Q: The target is the RutC family protein BU371, from Gammaproteobacteria: MNHIIETKDAPKPIGPYSQALKIDNFIILSGQIPIDVISNQIPENIAEQTYLVLKNIKLILVHAKFQVHNIIKTTVFTTDLKKINIINEIYKKFFIDNKSNFPARSCVEVQKLPKNVKIEIEAMAFKK

The starting binder is a nanobody, numbered sequentially along its chain: QVQLVESGGGLVQAGGSLRLSCAASGFTISDGQFAWYRQAPGKEREWVAAIYGGDRFIKYADSVKGRFTISRDNAKNTVYLQMNSLKPEDTAVYYCYVLKDRGYWGQGTQVTVSA

Predicted complex (target, then binder):
Amino acid sequence: MNHIIETKDAPKPIGPYSQALKIDNFIILSGQIPIDVISNQIPENIAEQTYLVLKNIKLILVHAKFQVHNIIKTTVFTTDLKKINIINEIYKKFFIDNKSNFPARSCVEVQKLPKNVKIEIEAMAFKK
Amino acid sequence: QVQLVESGGGLVQAGGSLRLSCAASGFTISDGQFAWYRQAPGKEREWVAAIYGGDRFIKYADSVKGRFTISRDNAKNTVYLQMNSLKPEDTAVYYCYVLKDRGYWGQGTQVTVSA
Repeated sequence: MNHIIETKDAPKPIGPYSQALKIDNFIILSGQIPIDVISNQIPENIAEQTYLVLKNIKLILVHAKFQVHNIIKTTVFTTDLKKINIINEIYKKFFIDNKSNFPARSCVEVQKLPKNVKIEIEAMAFKK
Repeated sequence: QVQLVESGGGLVQAGGSLRLSCAASGFTISDGQFAWYRQAPGKEREWVAAIYGGDRFIKYADSVKGRFTISRDNAKNTVYLQMNSLKPEDTAVYYCYVLKDRGYWGQGTQVTVSA
């Protein structure tokens, strides 16, 4: 059975979706955008946005009793693929700092994202 | 057990300075997103400053930009708020906050700025 996951420590849904759905040992997260839950602002630069997106993913996972190293797949949506080196710097540090191998990944450029953000990331995780 | 303990509050004349400290225990402050909040009498708690990604990202509310500086000292496991050019409008209880695995609050320290 699906179990809806929601924590106040990550951005509340801004539309008709759940932060994550958990079934057994598997969880899938909605795409996270870089809303800073402390200031309720979205920073302008893509490095800060990437950091906040990944932090929001971690907060949801840990609330659901998963760890970052349980992530098996990410999908990166960006409006500026020319900045991939900046995105990768933050992304790499996130997984290394959390003692994790890199998950499988898709990365695509899109024309527009919600709230005019520059990056959105969705994740899937599994644990035994 | 995560704990945050603020200190350094007090009474100061307008135009003066104070330095608030937030001593952290139960975790290493190299992790987490840290913030200072404040709550004036009869008002809602409001965000003041934040520091995260190590020292890479530092943000301030418009009302304190240019006057307040947030910083951290990893060796002392402590976050600071340097408050300069204080105004009576800055009078509030100041709270340290960390967003780690979830949010944690300190107990608060009173800052009173006299005209």

Where does it sit?

A: Across target helices bearing Glu48, Tyr51, Lys55, Leu59 and Glu89, and loops bearing Asp9, Asp36, Ile38 and Ser39. All structures and binding effects here are computed, not measured.

Q: Is the binder worse after Gln33Asp, in CDR1?

A: No, it is predicted to bind better. Glutamine hydrogen-bonds to target Asp36 and lies against Ile38 and Lys55. The shorter aspartate instead packs against and hydrogen-bonds to target Tyr51, and forms a salt bridge with Lys55. These polar pairings apparently outweigh small packing losses elsewhere. This mutant becomes the best design so far.

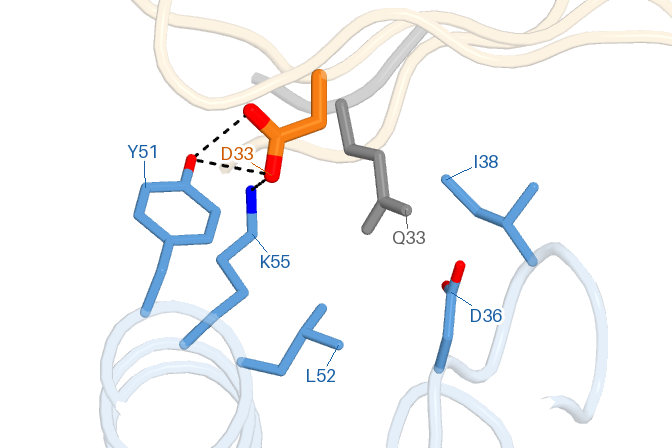
Gln33Asp near target Asp36, Tyr51 and Lys55, with the old side chain gray, the new one orange and target residues blue. Throughout, dashed lines are the polar contacts of just the one model drawn; the text counts only contacts that most of the models share.

Q: Does Lys59Phe, in CDR2, impair binding?

A: Yes, predicted binding is severely impaired. The lysine only grazes target Gln41, Pro43 and Glu48, and phenylalanine has no reliable modelled placement. A positive charge may suit this acidic neighborhood, but such faint contacts hardly explain the loss. Lysine stays.

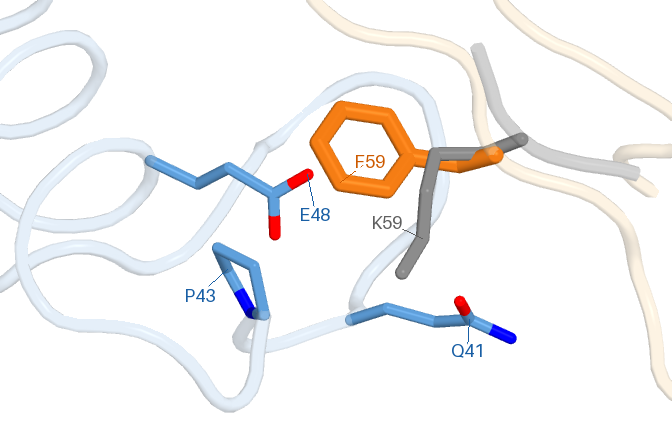
Lys59Phe with target Gln41, Pro43 and Glu48.

Q: Does the CDR3 mutant Leu99Trp gain or lose affinity?

A: It loses a great deal of predicted affinity. Leucine rests on target Lys55 and Leu59, and its backbone hydrogen-bonds to Lys55. Tryptophan keeps the packing and reaches target Lys58, but loses that bond, perhaps because its bulk displaces the backbone. Leucine stays.

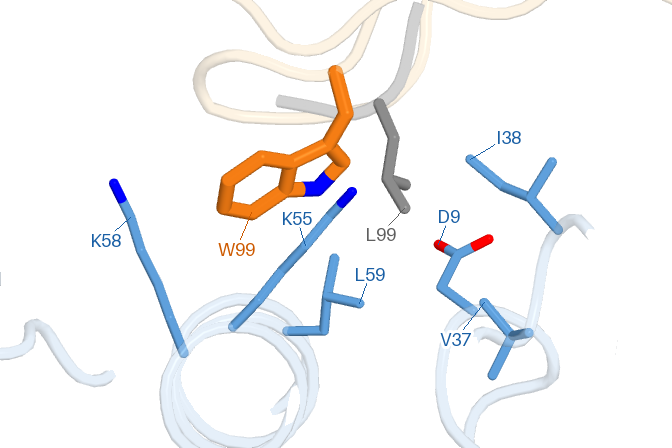
Leu99Trp with target Lys55, Lys58 and Leu59.

Q: Is Gly53Phe, in CDR2, worse than the best design so far?

A: No, it is expected to bind better. Glycine offers only a backbone hydrogen bond to target Tyr51. Phenylalanine trades that for packing against Tyr51, Ile90, Lys93 and Phe94, and covering this largely nonpolar patch probably drives the gain. Binder Tyr52 also switches from target Glu48 to Asp36 and Ile38. Phe53 is carried forward with Asp33.

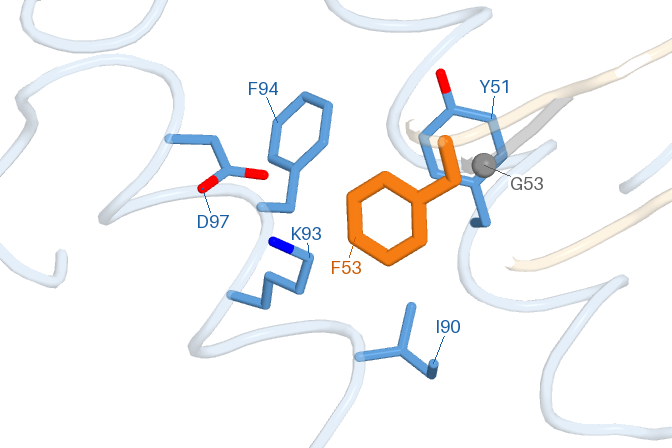
Gly53Phe with target Tyr51, Ile90, Lys93 and Phe94.

Q: Does Ala35Trp, in CDR1, impair binding?

A: Yes, heavily, in the prediction. Alanine sits against target Ile38, whereas tryptophan merely brushes Asp36. Binder Tyr37 loses its hydrogen bond to the Ile38 backbone, and binder Trp47 loses contact with Ile38 and Ser39. The large ring seems to push the framework off this target loop. Alanine stays.

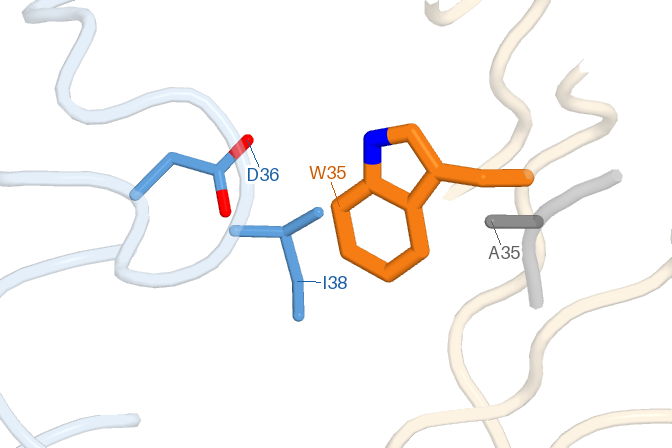
Ala35Trp with target Asp36 and Ile38.

Q: Does Phe57Met, in CDR2, gain or lose affinity?

A: It loses predicted affinity. Phenylalanine covers target Ala47, Glu48 and Tyr51, while methionine lies against Pro43, Glu48 and Leu52. Binder Phe53 picks up Ala47 and Glu48, but contacts with target Ile38 thin out. A flexible chain seems a poor replacement for the flat ring, which is retained.

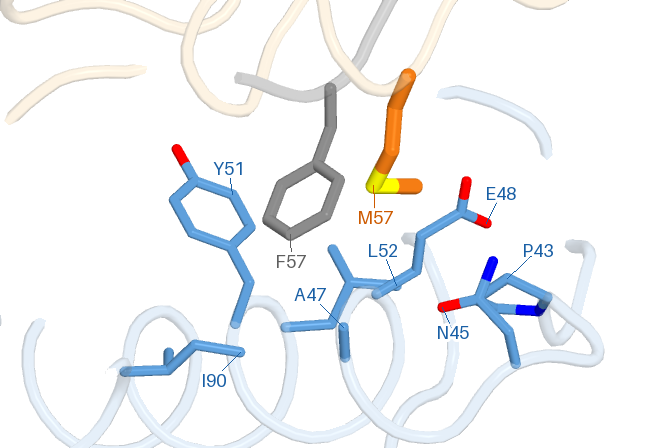
Phe57Met with target Pro43, Ala47, Glu48, Tyr51 and Leu52.

Q: Is the binder worse after Asp33Pro?

A: Yes, it is predicted to bind far worse. Proline touches target Ile38 and Lys55 but can make neither aspartate's hydrogen bond to Tyr51 nor its salt bridge. Its ring may also constrain CDR1. Aspartate stays.

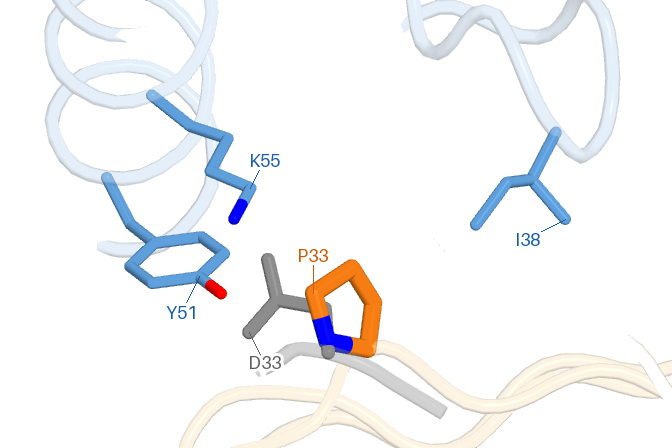
Asp33Pro with target Ile38, Tyr51 and Lys55.

Q: Does Asp33Tyr impair binding?

A: Yes, computed binding is badly impaired. Aspartate sits against target Tyr51 and Lys55, but tyrosine cannot be placed with confidence. It may be too large for the space, though that is a guess. The substitution is dropped.

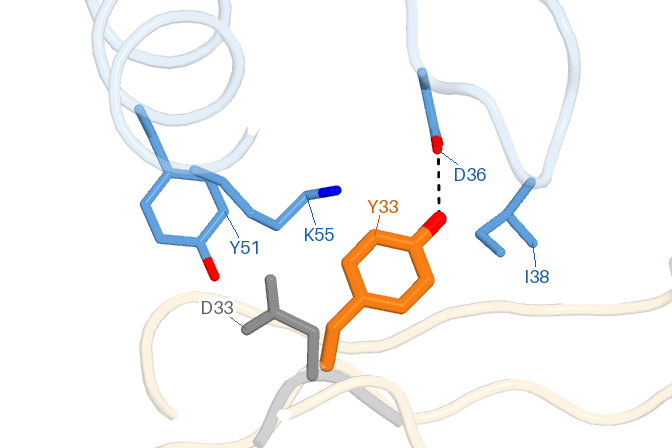
Asp33Tyr with target Asp36, Ile38, Tyr51 and Lys55.

Q: Does Leu99Asp gain or lose affinity?

A: It is expected to lose affinity. Aspartate still touches target Lys55 and Leu59 and adds a salt bridge with Lys55, but gives up leucine's current contact with Ile38 and the backbone hydrogen bond. Taken with tryptophan, this suggests the site prefers a medium-sized nonpolar side chain. Leucine stays.

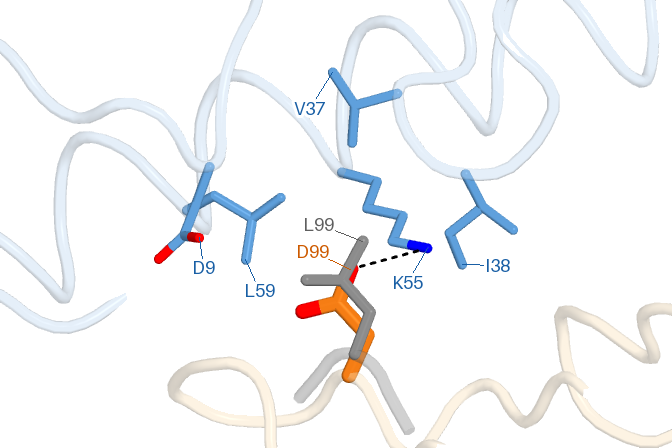
Leu99Asp with target Ile38, Lys55 and Leu59.

Q: Is Phe57Ile worse than the best design so far?

A: Yes, far worse by prediction. Of the ring's target partners, Ala47, Glu48 and Tyr51, isoleucine keeps only Glu48. Binder Arg56 also loses its salt bridge with target Glu89, and binder Lys59 loses one with Asp36. As with methionine, being hydrophobic is apparently not enough. Phenylalanine stays.

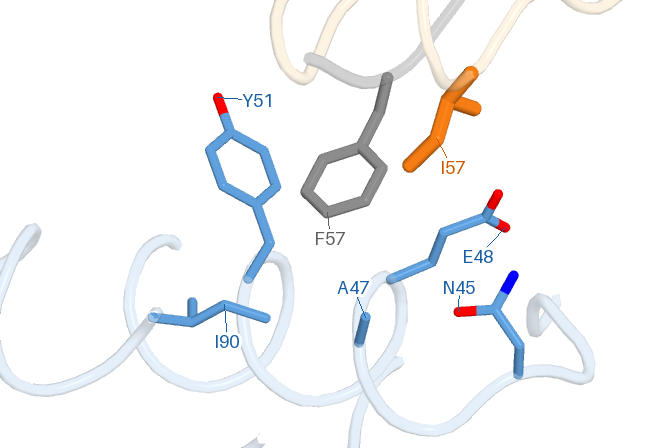
Phe57Ile with target Ala47, Glu48 and Tyr51.

Q: Does Asp33Asn impair binding?

A: No, predicted binding is about the same. Asparagine keeps the packing and hydrogen bond with target Tyr51 but lacks the salt bridge, while binder Leu99 and Lys100 gain contacts with target Asp9 and Lys55, respectively. Reaching Tyr51 with a short polar group may therefore matter more than charge. With no clear gain, aspartate stays.

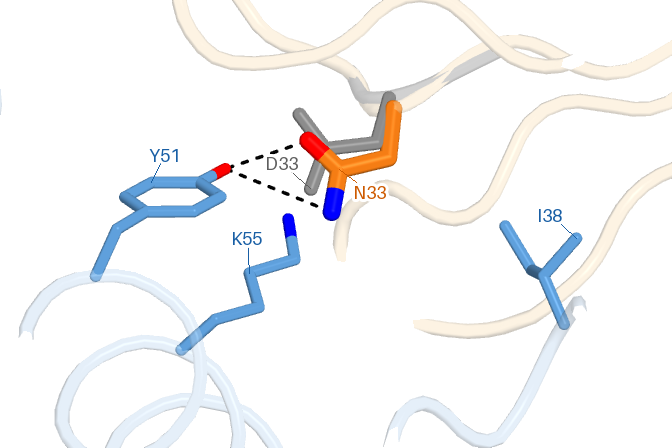
Asp33Asn with target Ile38, Tyr51 and Lys55.

Q: Does Asp33Arg gain or lose affinity?

A: It loses much of its predicted affinity. Arginine abandons target Tyr51 and Lys55 for a salt bridge with Asp36, and the binder shifts. Binder Phe53 comes off target Ile90 and Lys93, and binder Tyr37 loses its hydrogen bond to Ile38. One new ion pair seems poor compensation, and the mutant is set aside.

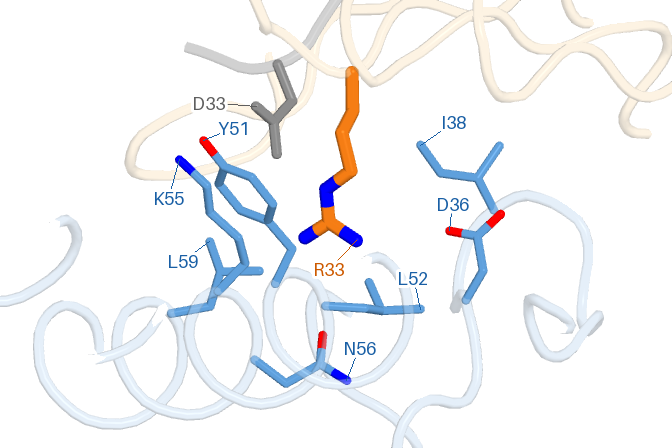
Asp33Arg with target Asp36, Ile38, Tyr51 and Lys55.

Q: Is the binder worse after Tyr97Phe, at the base of CDR3?

A: No, it is modelled to bind about the same. Both rings lie against target Ile38, so the hydroxyl appears to add little. Tyrosine is retained.

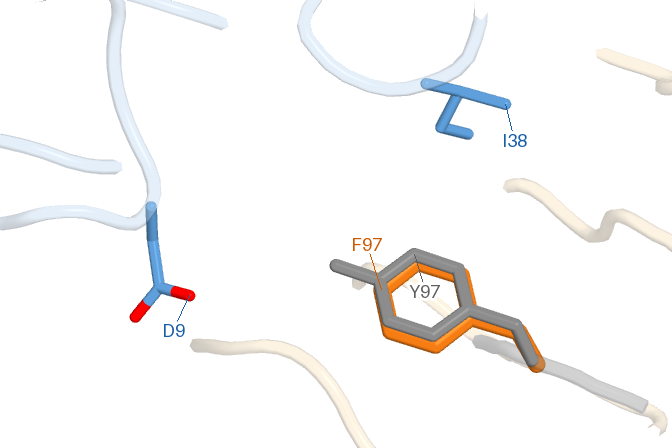
Tyr97Phe with target Asp9 and Ile38.

Q: Does Asp101Leu, in CDR3, impair binding?

A: Yes, binding is predicted to weaken. Aspartate only skims target Asp9, Leu59 and Val62, while leucine settles against Val62. That looks like a good nonpolar match, so the contacts do not explain the loss. Aspartate stays.

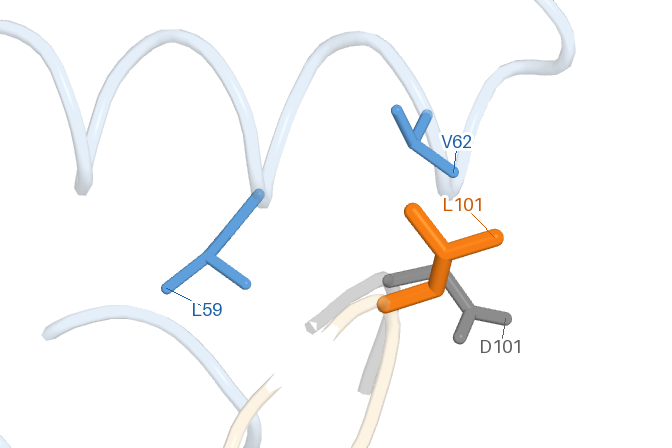
Asp101Leu with target Leu59 and Val62.

Q: Does Asp55Gly, in CDR2, gain or lose affinity?

A: It gains predicted affinity. Neither residue touches the target consistently. Binder Lys59 even loses its bonds to target Asp36 and Ser39, and binder Tyr97 leaves Ile38, so contacts do not account for the gain. Glycine might ease the turn between binder Phe53 and Phe57, or remove a charge that disfavors the acidic target residues in this region. The substitution is kept.

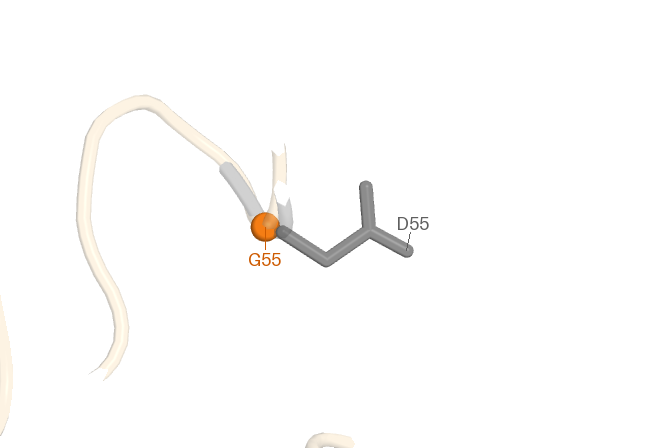
Asp55Gly, with no target residue close enough to be drawn.

Q: Which design is best overall?

A: Gln33Asp/Gly53Phe/Asp55Gly, which is predicted to bind far better than the start and has a confidently modelled interface. Its sequence is: QVQLVESGGGLVQAGGSLRLSCAASGFTISDGDFAWYRQAPGKEREWVAAIYFGGRFIKYADSVKGRFTISRDNAKNTVYLQMNSLKPEDTAVYYCYVLKDRGYWGQGTQVTVSA

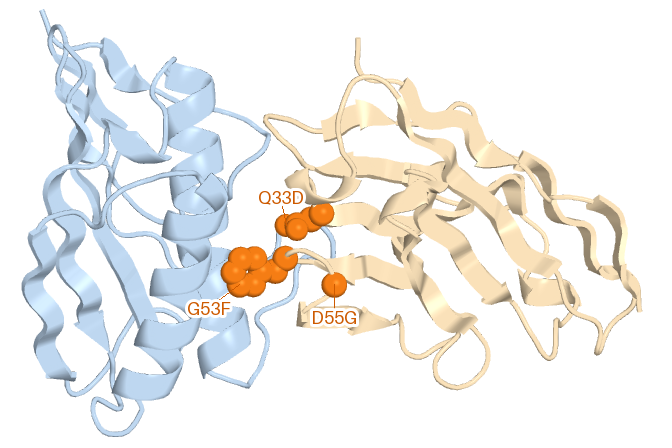
The final complex, with the target pale blue, the binder pale orange and side chains that differ from the start as orange spheres.

Q: What does this target want from a binder?

A: The predictions favor surrounding target Tyr51. That means a short polar residue, aspartate or asparagine, at binder position 33 to hydrogen-bond to it, and phenylalanines at 53 and 57 to cover it and the surface around Ala47, Ile90 and Phe94. Leucine at 99 suits target Ile38, Lys55 and Leu59, and glycine at 55 is favored without a steady contact.

Several binder residues that were never varied complete the modelled interface. Tyr37 and Trp47 hold the target's Ile38–Ser39 loop, Tyr52 hydrogen-bonds to Asp36, Arg56 pairs with Glu89, and the Gly103 backbone bonds to Asp9.

The predictions disfavor proline or large side chains at binder position 33, tryptophan at 35 or 99, aspartate at 99, and methionine or isoleucine at 57. They also argue against the nonpolar replacements tried for binder Lys59 and Asp101, even though both residues make only marginal or variable contacts.